Researcher: The target is a DsrE/DsrF/DsrH-like protein from Actinomycetota, possibly one domain of it: MPRKHLVFFTAADPRTDPGPTWSAYHFAEVAARAGLDAEVRLAGDAVRVAQPDGIADDDRGKELRAKVEAAAGGPFLVSL

The starting nanobody, numbered sequentially along its chain, is: EVQLVESGGGLVQAGGSLRLSCVASGITLANNKLAWYRQPPGNERDWVATIFRENTYYADSVKGRFTVSRDNAKNTLYLQMNSLEPEDTATYYCWDITARIWGQGTLVTVSS

A model of the two together, with the target as the first chain:
């Protein structure tokens, strides 16, 4: 039986507004750990999470960077 | 047809070990993000471990006891389970996250 595919979308610039991107990663992680088929879709400015300095250096950016690093081990995909 | 087939489950005493295998056909596991999940009787599936590229990741409840690995030549994902406890009793599933394919599951029963 096909699994419901949950896509958590963000286009927010992680250098200026890390919150929405943090939320997309967070909710995908929660859903995936619970056994749902979750994915993060990065669009627009959110693709900057993949750049060397694409995430803010403030406290919100540090939290997002930790989520992005943790996603390597998370049971979900991140796509552009 | 694309399939993931788990094997190696069975009845084991607490403190014992089992090695689970997940053999893929119709897809290649190399470079894919792969995971093991388990579903205890009457409960929801829980994440156990992930392997991606050169890195492995584990749920806190299995760290130090379970090891995930992959043999690309055999197109097989493994889960080595040591120091098994009754709480590890579950049906174990492999998941190719990249391909979005689940296996059928193999039952592990750990008795006291």
């Amino acid at each position: 039986m096909p699994r419901k595919h949950l896509v958590f979308f963000t286009a927010a610039d992680p250098r200026t507004d890390p919150g929405p991107t943090w939320s997309a990663y967070h909710f995908a992680e929660v859903a995936a750990r619970a056994g749902l088929d979750a994915e993060v879709r990065l669009a627009g400015d959110a693709v900057r999470v993949a750049q060397p300095d694409g995430i803010a250096d403030d406290d919100r950016g540090k939290e997002l960077r930790a989520k992005v690093e943790a996603a390597a081990g998370g049971p979900f995909l991140v796509s552009l | 047809e694309v399939q993931l087939v788990e094997s190696g489950g069975g009845l084991v005493q607490a403190g014992g070990s089992l090695r689970l295998s997940c053999v893929a056909s119709g897809i290649t596991l190399a470079n894919n993000k792969l995971a093991w999940y388990r579903q205890p009787p009457g409960n929801e599936r829980d994440w156990v471990a992930t392997i991606f590229r050169e890195n492995t990741y584990y749920a806190d409840s299995v760290k130090g006891r379970f090891t995930v690995s992959r043999d690309n030549a055999k197109n097989t994902l493994y889960l080595q389970m040591n120091s098994l406890e009754p709480e590890d009793t579950a049906t174990y599933y492999c998941w190719d996250i990249t391909a979005r394919i689940w296996g059928q599951g193999t039952l592990v029963t750990v008795s006291s």

Modeller: Every structure and binding effect we discuss is computed rather than measured.

Researcher: Is the Arg100Tyr variant predicted to be the better binder?

Modeller: No, predicted far worse. In the binder's CDR3, Arg100 forms a salt bridge with target Asp37 and both hydrogen-bonds to and packs against target His5. With tyrosine there is no reliable pose, plausibly because a neutral ring cannot replace the charge pairing. The starting design remains the baseline.

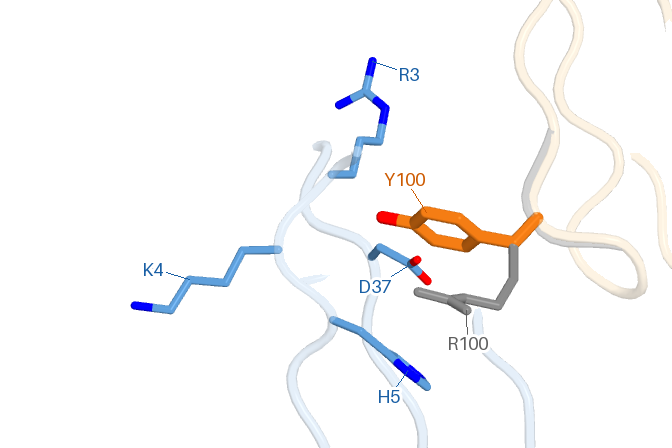
Arg100Tyr overlaid on the baseline pose near target His5 and Asp37, with the old side chain gray, the new orange and target residues blue. Throughout, dashed lines are the polar contacts of just the one model drawn; the text counts only contacts that most of the models share.

Researcher: Does Phe52Tyr/Arg100Phe push the predicted affinity up or down?

Modeller: Down, steeply, with no dependable placement on the target. Phe52 in CDR2 only grazes target Ala72, while Arg100 again gives up its charge. I suspect the latter, though the swaps aren't separated. The baseline stands.

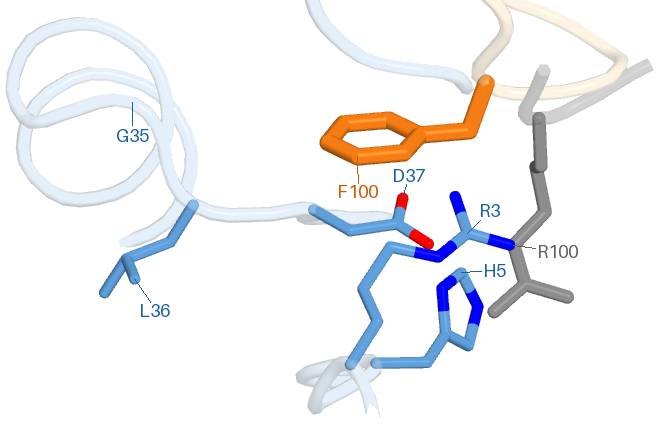
Arg100Phe near target Arg3, His5 and Asp37.

Researcher: Tell me if Lys33Trp/Arg100Asn compromises predicted binding.

Modeller: Yes, severely, and the pose becomes uncertain. Lys33 in CDR1 hydrogen-bonds to the backbone of target Ala71, Ala72, Gly74 and Phe76, where a helix runs into a loop. Exposed carbonyls at a helix end generally welcome a positive amine. Tryptophan lacks that, and asparagine at 100 is short and neutral, so either could be responsible. Neither is kept.

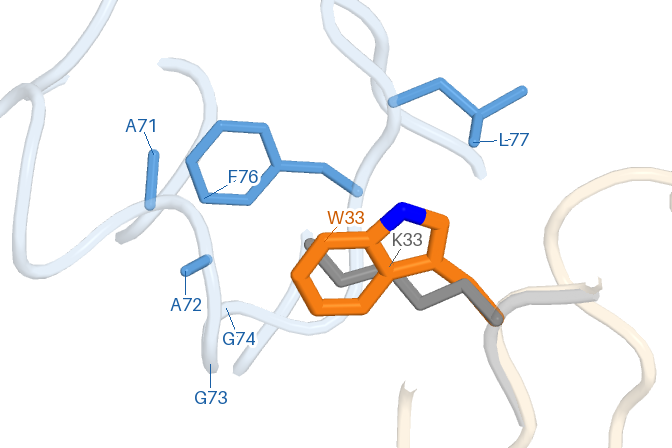
Lys33Trp overlaid on the baseline pose near target Ala71, Ala72, Gly74 and Phe76.

Researcher: Is Lys33Phe/Ile97Val expected to bind better?

Modeller: No, far worse, without a trustworthy pose. Phenylalanine's ring cannot make Lys33's hydrogen bonds, and valine shortens a CDR3 side chain that rests on target Pro75, Phe76 and Leu77. Both losses could matter. The baseline is unchanged.

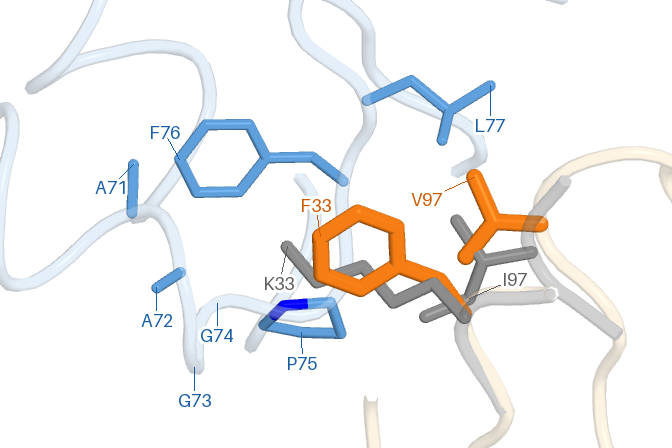
Lys33Phe/Ile97Val overlaid on the baseline pose beside target Ala71 through Leu77.

Researcher: I'd welcome your opinion on whether Ala30Arg/Thr98Asn moves affinity up or down.

Modeller: Up, by prediction. In CDR3, Thr98 only brushes the target's strand residue Leu77, whereas Asn98 packs against it, and binder Lys33 now does too. Position 30 in CDR1 has no lasting target contact as either residue. Closer packing may help, but neither swap can take sole credit. Both enter the baseline.

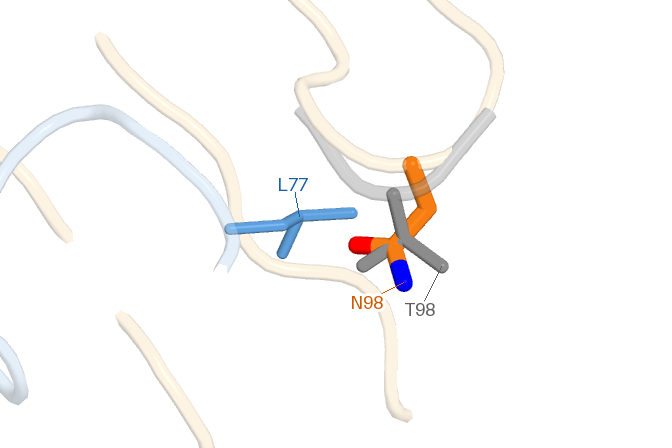
Thr98Asn beside target Leu77.

Researcher: Does Thr50Arg compromise binding in the model?

Modeller: Yes, badly. Thr50 in CDR2 lies against target Gly73 and hydrogen-bonds to its backbone. Arginine yields no convincing pose, perhaps because a long side chain has no room so close to the target's main chain. Threonine stays.

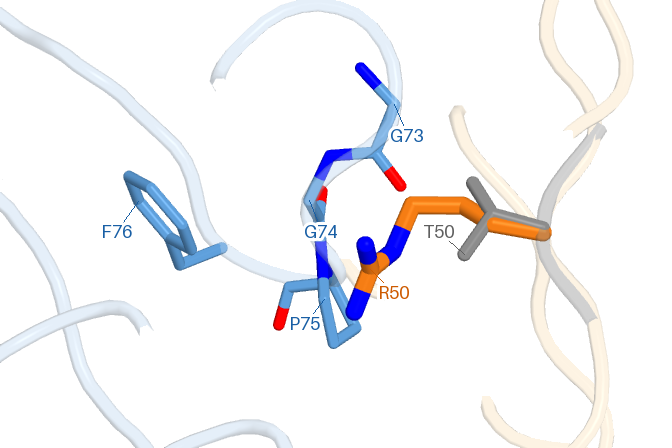
Thr50Arg overlaid on the baseline pose near target Gly73, Gly74 and Pro75.

Researcher: Is Leu34Asn/Asn98Gly predicted to be the better binder?

Modeller: No, far worse, and its position on the target is unresolved. Glycine removes the side chain that Asn98 sets against target Leu77. Leu34 in CDR1 makes no consistent target contact, but a polar replacement might disturb the nanobody's own packing. Both swaps are dropped.

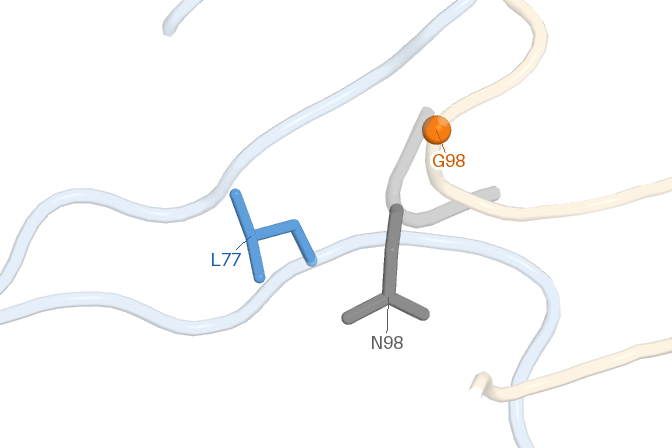
Asn98Gly beside target Leu77.

Researcher: Which way does Tyr57Arg push the computed affinity?

Modeller: Up. Tyr57 in CDR2 simply packs against target Ala72 and Gly73. Arg57 forms a salt bridge with Glu29 on a target helix, hydrogen-bonds to the backbone of target Ala70, and lies along Gly73 and Gly74. Its reach and charge apparently outweigh sitting near the target's like-charged Arg33.

Elsewhere, binder Thr50 gains contact with target Gly74, and binder Trp102 with target Met1. The binder loses Lys33's hydrogen bond to Ala72, Arg100's to His5, and Asn98's packing on Leu77. This variant becomes the baseline.

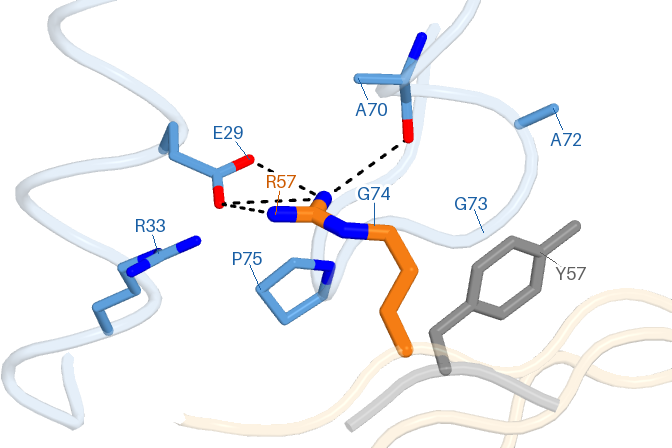
Tyr57Arg among target Glu29, Arg33, Ala70, Gly73 and Gly74.

Researcher: Tell me if Lys33Ile/Arg57Glu compromises predicted binding.

Modeller: Yes, heavily; no credible pose emerges. Isoleucine's side chain cannot hydrogen-bond to the backbone of target Ala71, Gly74 and Phe76, and glutamate at 57 would face the target's negative Glu29. Either could hurt, and the baseline keeps both positive residues.

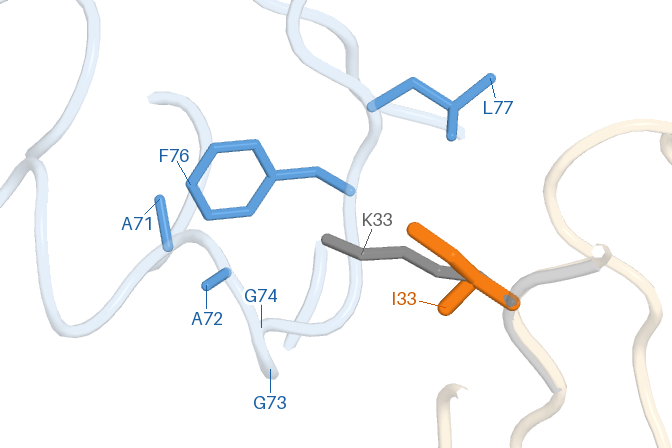
Lys33Ile overlaid on the baseline pose near target Ala71, Gly74 and Phe76.

Researcher: Is Lys33Ile alone predicted to improve on the baseline?

Modeller: No, it is far worse, again with an uncertain pose. Arg57 is still present, so replacing Lys33 is enough to do the damage. The target backbone here seems to need a hydrogen-bond donor more than a hydrophobic neighbour. Lysine stays.

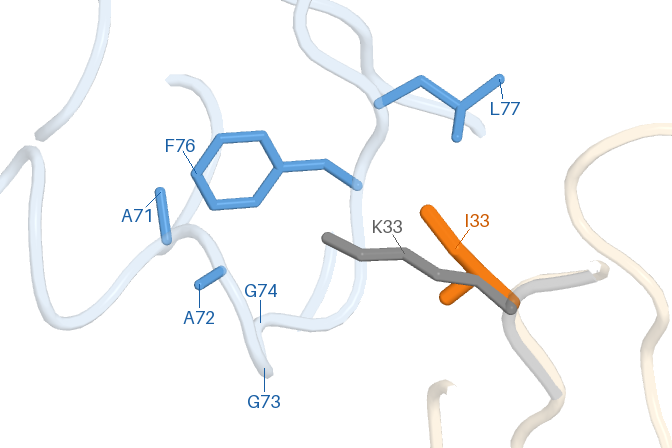
Lys33Ile alone, overlaid on the baseline pose beside target Ala71, Gly74 and Phe76.

Researcher: And does Asn98Gly by itself send affinity up or down?

Modeller: Sharply down in the prediction, with no reliable pose, even though Leu34 is intact. Asn98 now only skims target Leu77, so the contacts don't explain so large a drop. Glycine might make CDR3 too flexible. Asparagine stays.

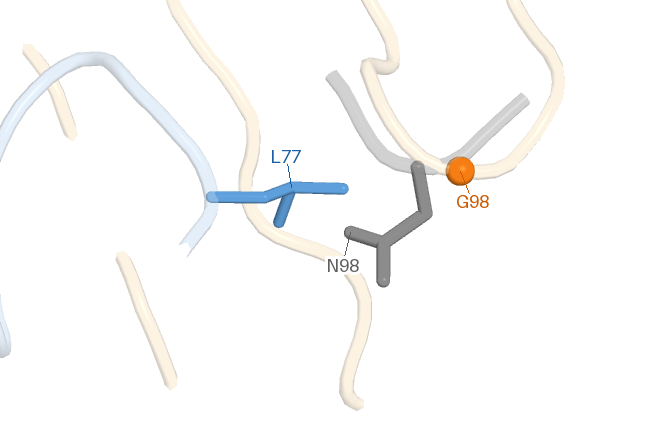
Asn98Gly overlaid on the baseline pose near target Leu77.

Researcher: Does Trp95Lys compromise the modelled binding?

Modeller: It doesn't; it is predicted to strengthen it. Trp95 in CDR3 packs against target Pro2 and Asp37, whereas Lys95 forms a salt bridge with Asp37. That carboxylate probably prefers a charged partner to an aromatic ring.

Packing also shifts. The binder's Arg57 picks up target Ala70, its Arg100 picks up Asp37, and its Trp102 trades Met1 for Gly35, while its Ile97 loses Phe76. Lys95 joins the baseline.

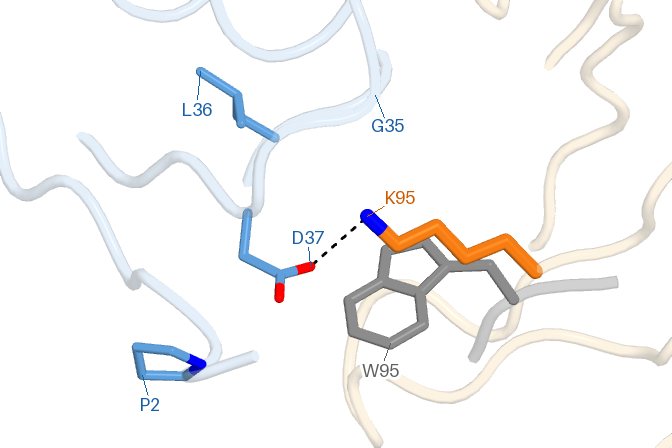
Trp95Lys near target Pro2, Gly35 and Asp37.

Researcher: Is Lys33Ile/Phe52Ile predicted to be the better binder?

Modeller: No, far worse, and it cannot be placed with confidence. Lys33's hydrogen bonds to the target backbone are forfeited again, while Phe52 has little contact with target Ala72 to lose. Lys33Ile alone was already damaging, so this says little about position 52. The baseline holds.

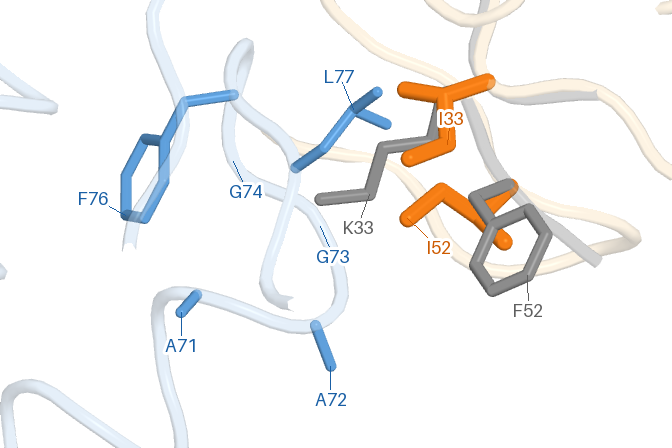
Lys33Ile/Phe52Ile overlaid on the baseline pose near target Ala71, Ala72, Gly74 and Phe76.

Researcher: I'd welcome your view on whether Ile97Trp raises or lowers affinity.

Modeller: It is predicted to lower it greatly. Ile97 nestles against target Pro75 and Leu77, and tryptophan leaves no dependable pose. Both are hydrophobic, so the large, rigid ring is probably a poor fit for the space. Isoleucine stays.

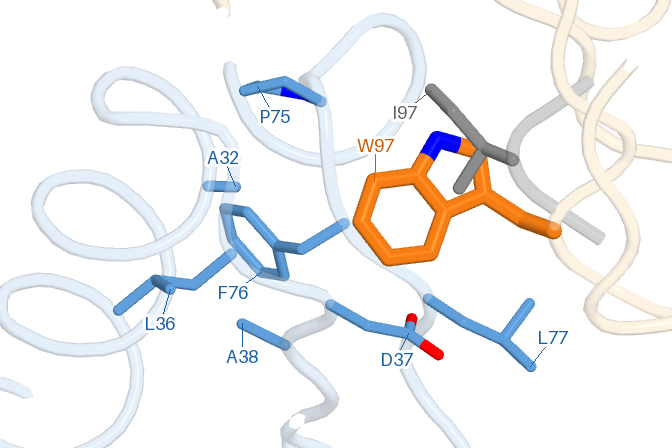
Ile97Trp near target Asp37, Pro75, Phe76 and Leu77.

Researcher: Tell me if Arg57Val compromises predicted binding.

Modeller: Yes, though less drastically. Valine still packs against target Gly73 but loses the Glu29 salt bridge, the Ala70 hydrogen bond and the packing on Ala70 and Gly74. Binder Asn55 also leaves target Ala72. As with tyrosine, packing alone seems worth less here than arginine's polar contacts. Arg57 stays.

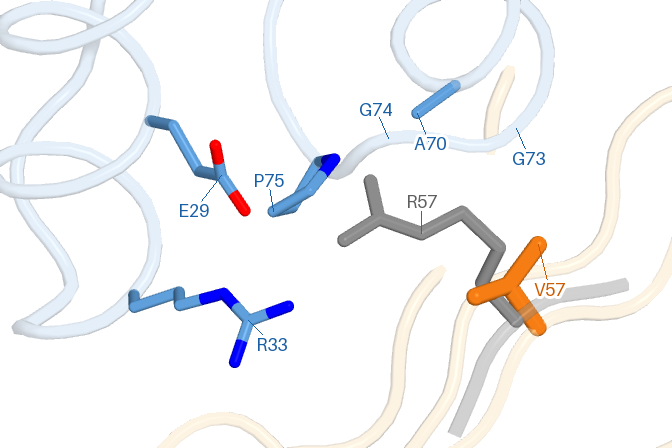
Arg57Val near target Glu29, Ala70, Gly73 and Gly74.

Researcher: Is Lys33Trp on its own predicted to bind better?

Modeller: No, far worse. This variant does have a pose, with tryptophan against target Ala72, Gly73, Gly74 and Leu77, but lysine's backbone hydrogen bonds are gone. Binder Arg57 gains a hydrogen bond to target Gly74's backbone, while the binder's Thr50 loses its packing on Gly73 and Gly74, and its Asn55 loses Ala72. The ring's extra surface apparently cannot replace the amine. Lys33 stays.

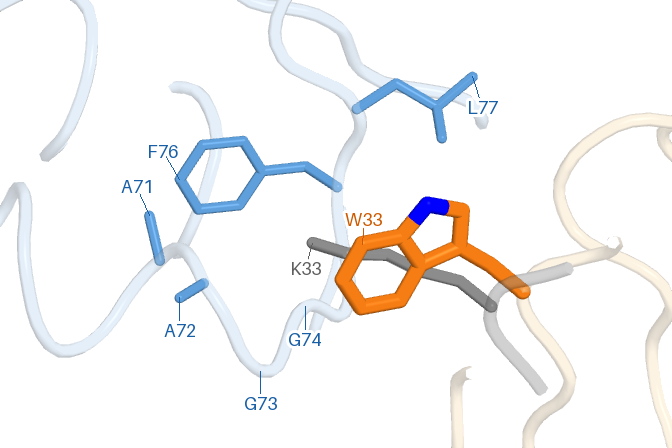
Lys33Trp among target Ala72, Gly73, Gly74 and Leu77.

Researcher: Which design comes out best overall?

Modeller: The one carrying Ala30Arg/Tyr57Arg/Trp95Lys/Thr98Asn, predicted to bind far better than the start and with a confidently modelled interface: EVQLVESGGGLVQAGGSLRLSCVASGITLRNNKLAWYRQPPGNERDWVATIFRENTRYADSVKGRFTVSRDNAKNTLYLQMNSLEPEDTATYYCKDINARIWGQGTLVTVSS

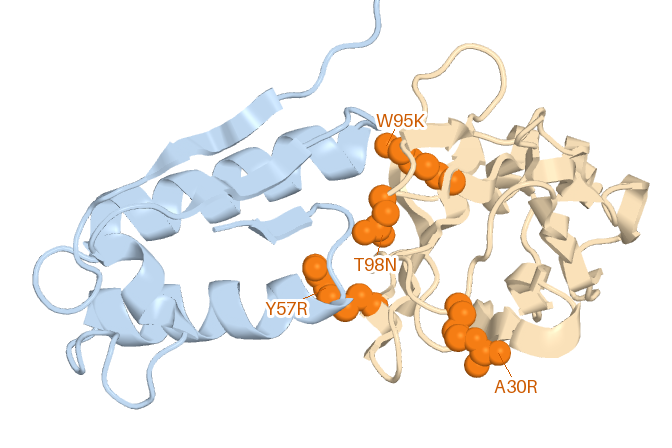
The whole final complex, with the target pale blue, the binder pale orange and side chains that differ from the start as orange spheres.

Researcher: What does this target want from a binder?

Modeller: The predictions favor well-placed positive side chains. On the binder, that means Lys33 for the backbone of target Ala71, Gly74 and Phe76, Arg57 for target Glu29 and Ala70, Lys95 for target Asp37, and Arg100 for target His5 and Asp37.

Between these, they favor compact packing, with the binder's Thr50 against target Gly73 and Gly74, and its Ile97 against Pro75 and Leu77. The binder's framework residues Tyr37, Trp47 and Trp102, never varied, add contacts with target Ala32, Arg33, Gly35 and Pro75.

They argue against trading the binder's positive residues for aromatic or hydrophobic ones, putting bulky residues at 50 or 97, or placing glycine at 98. Charge appears to help where it has both room and a partner.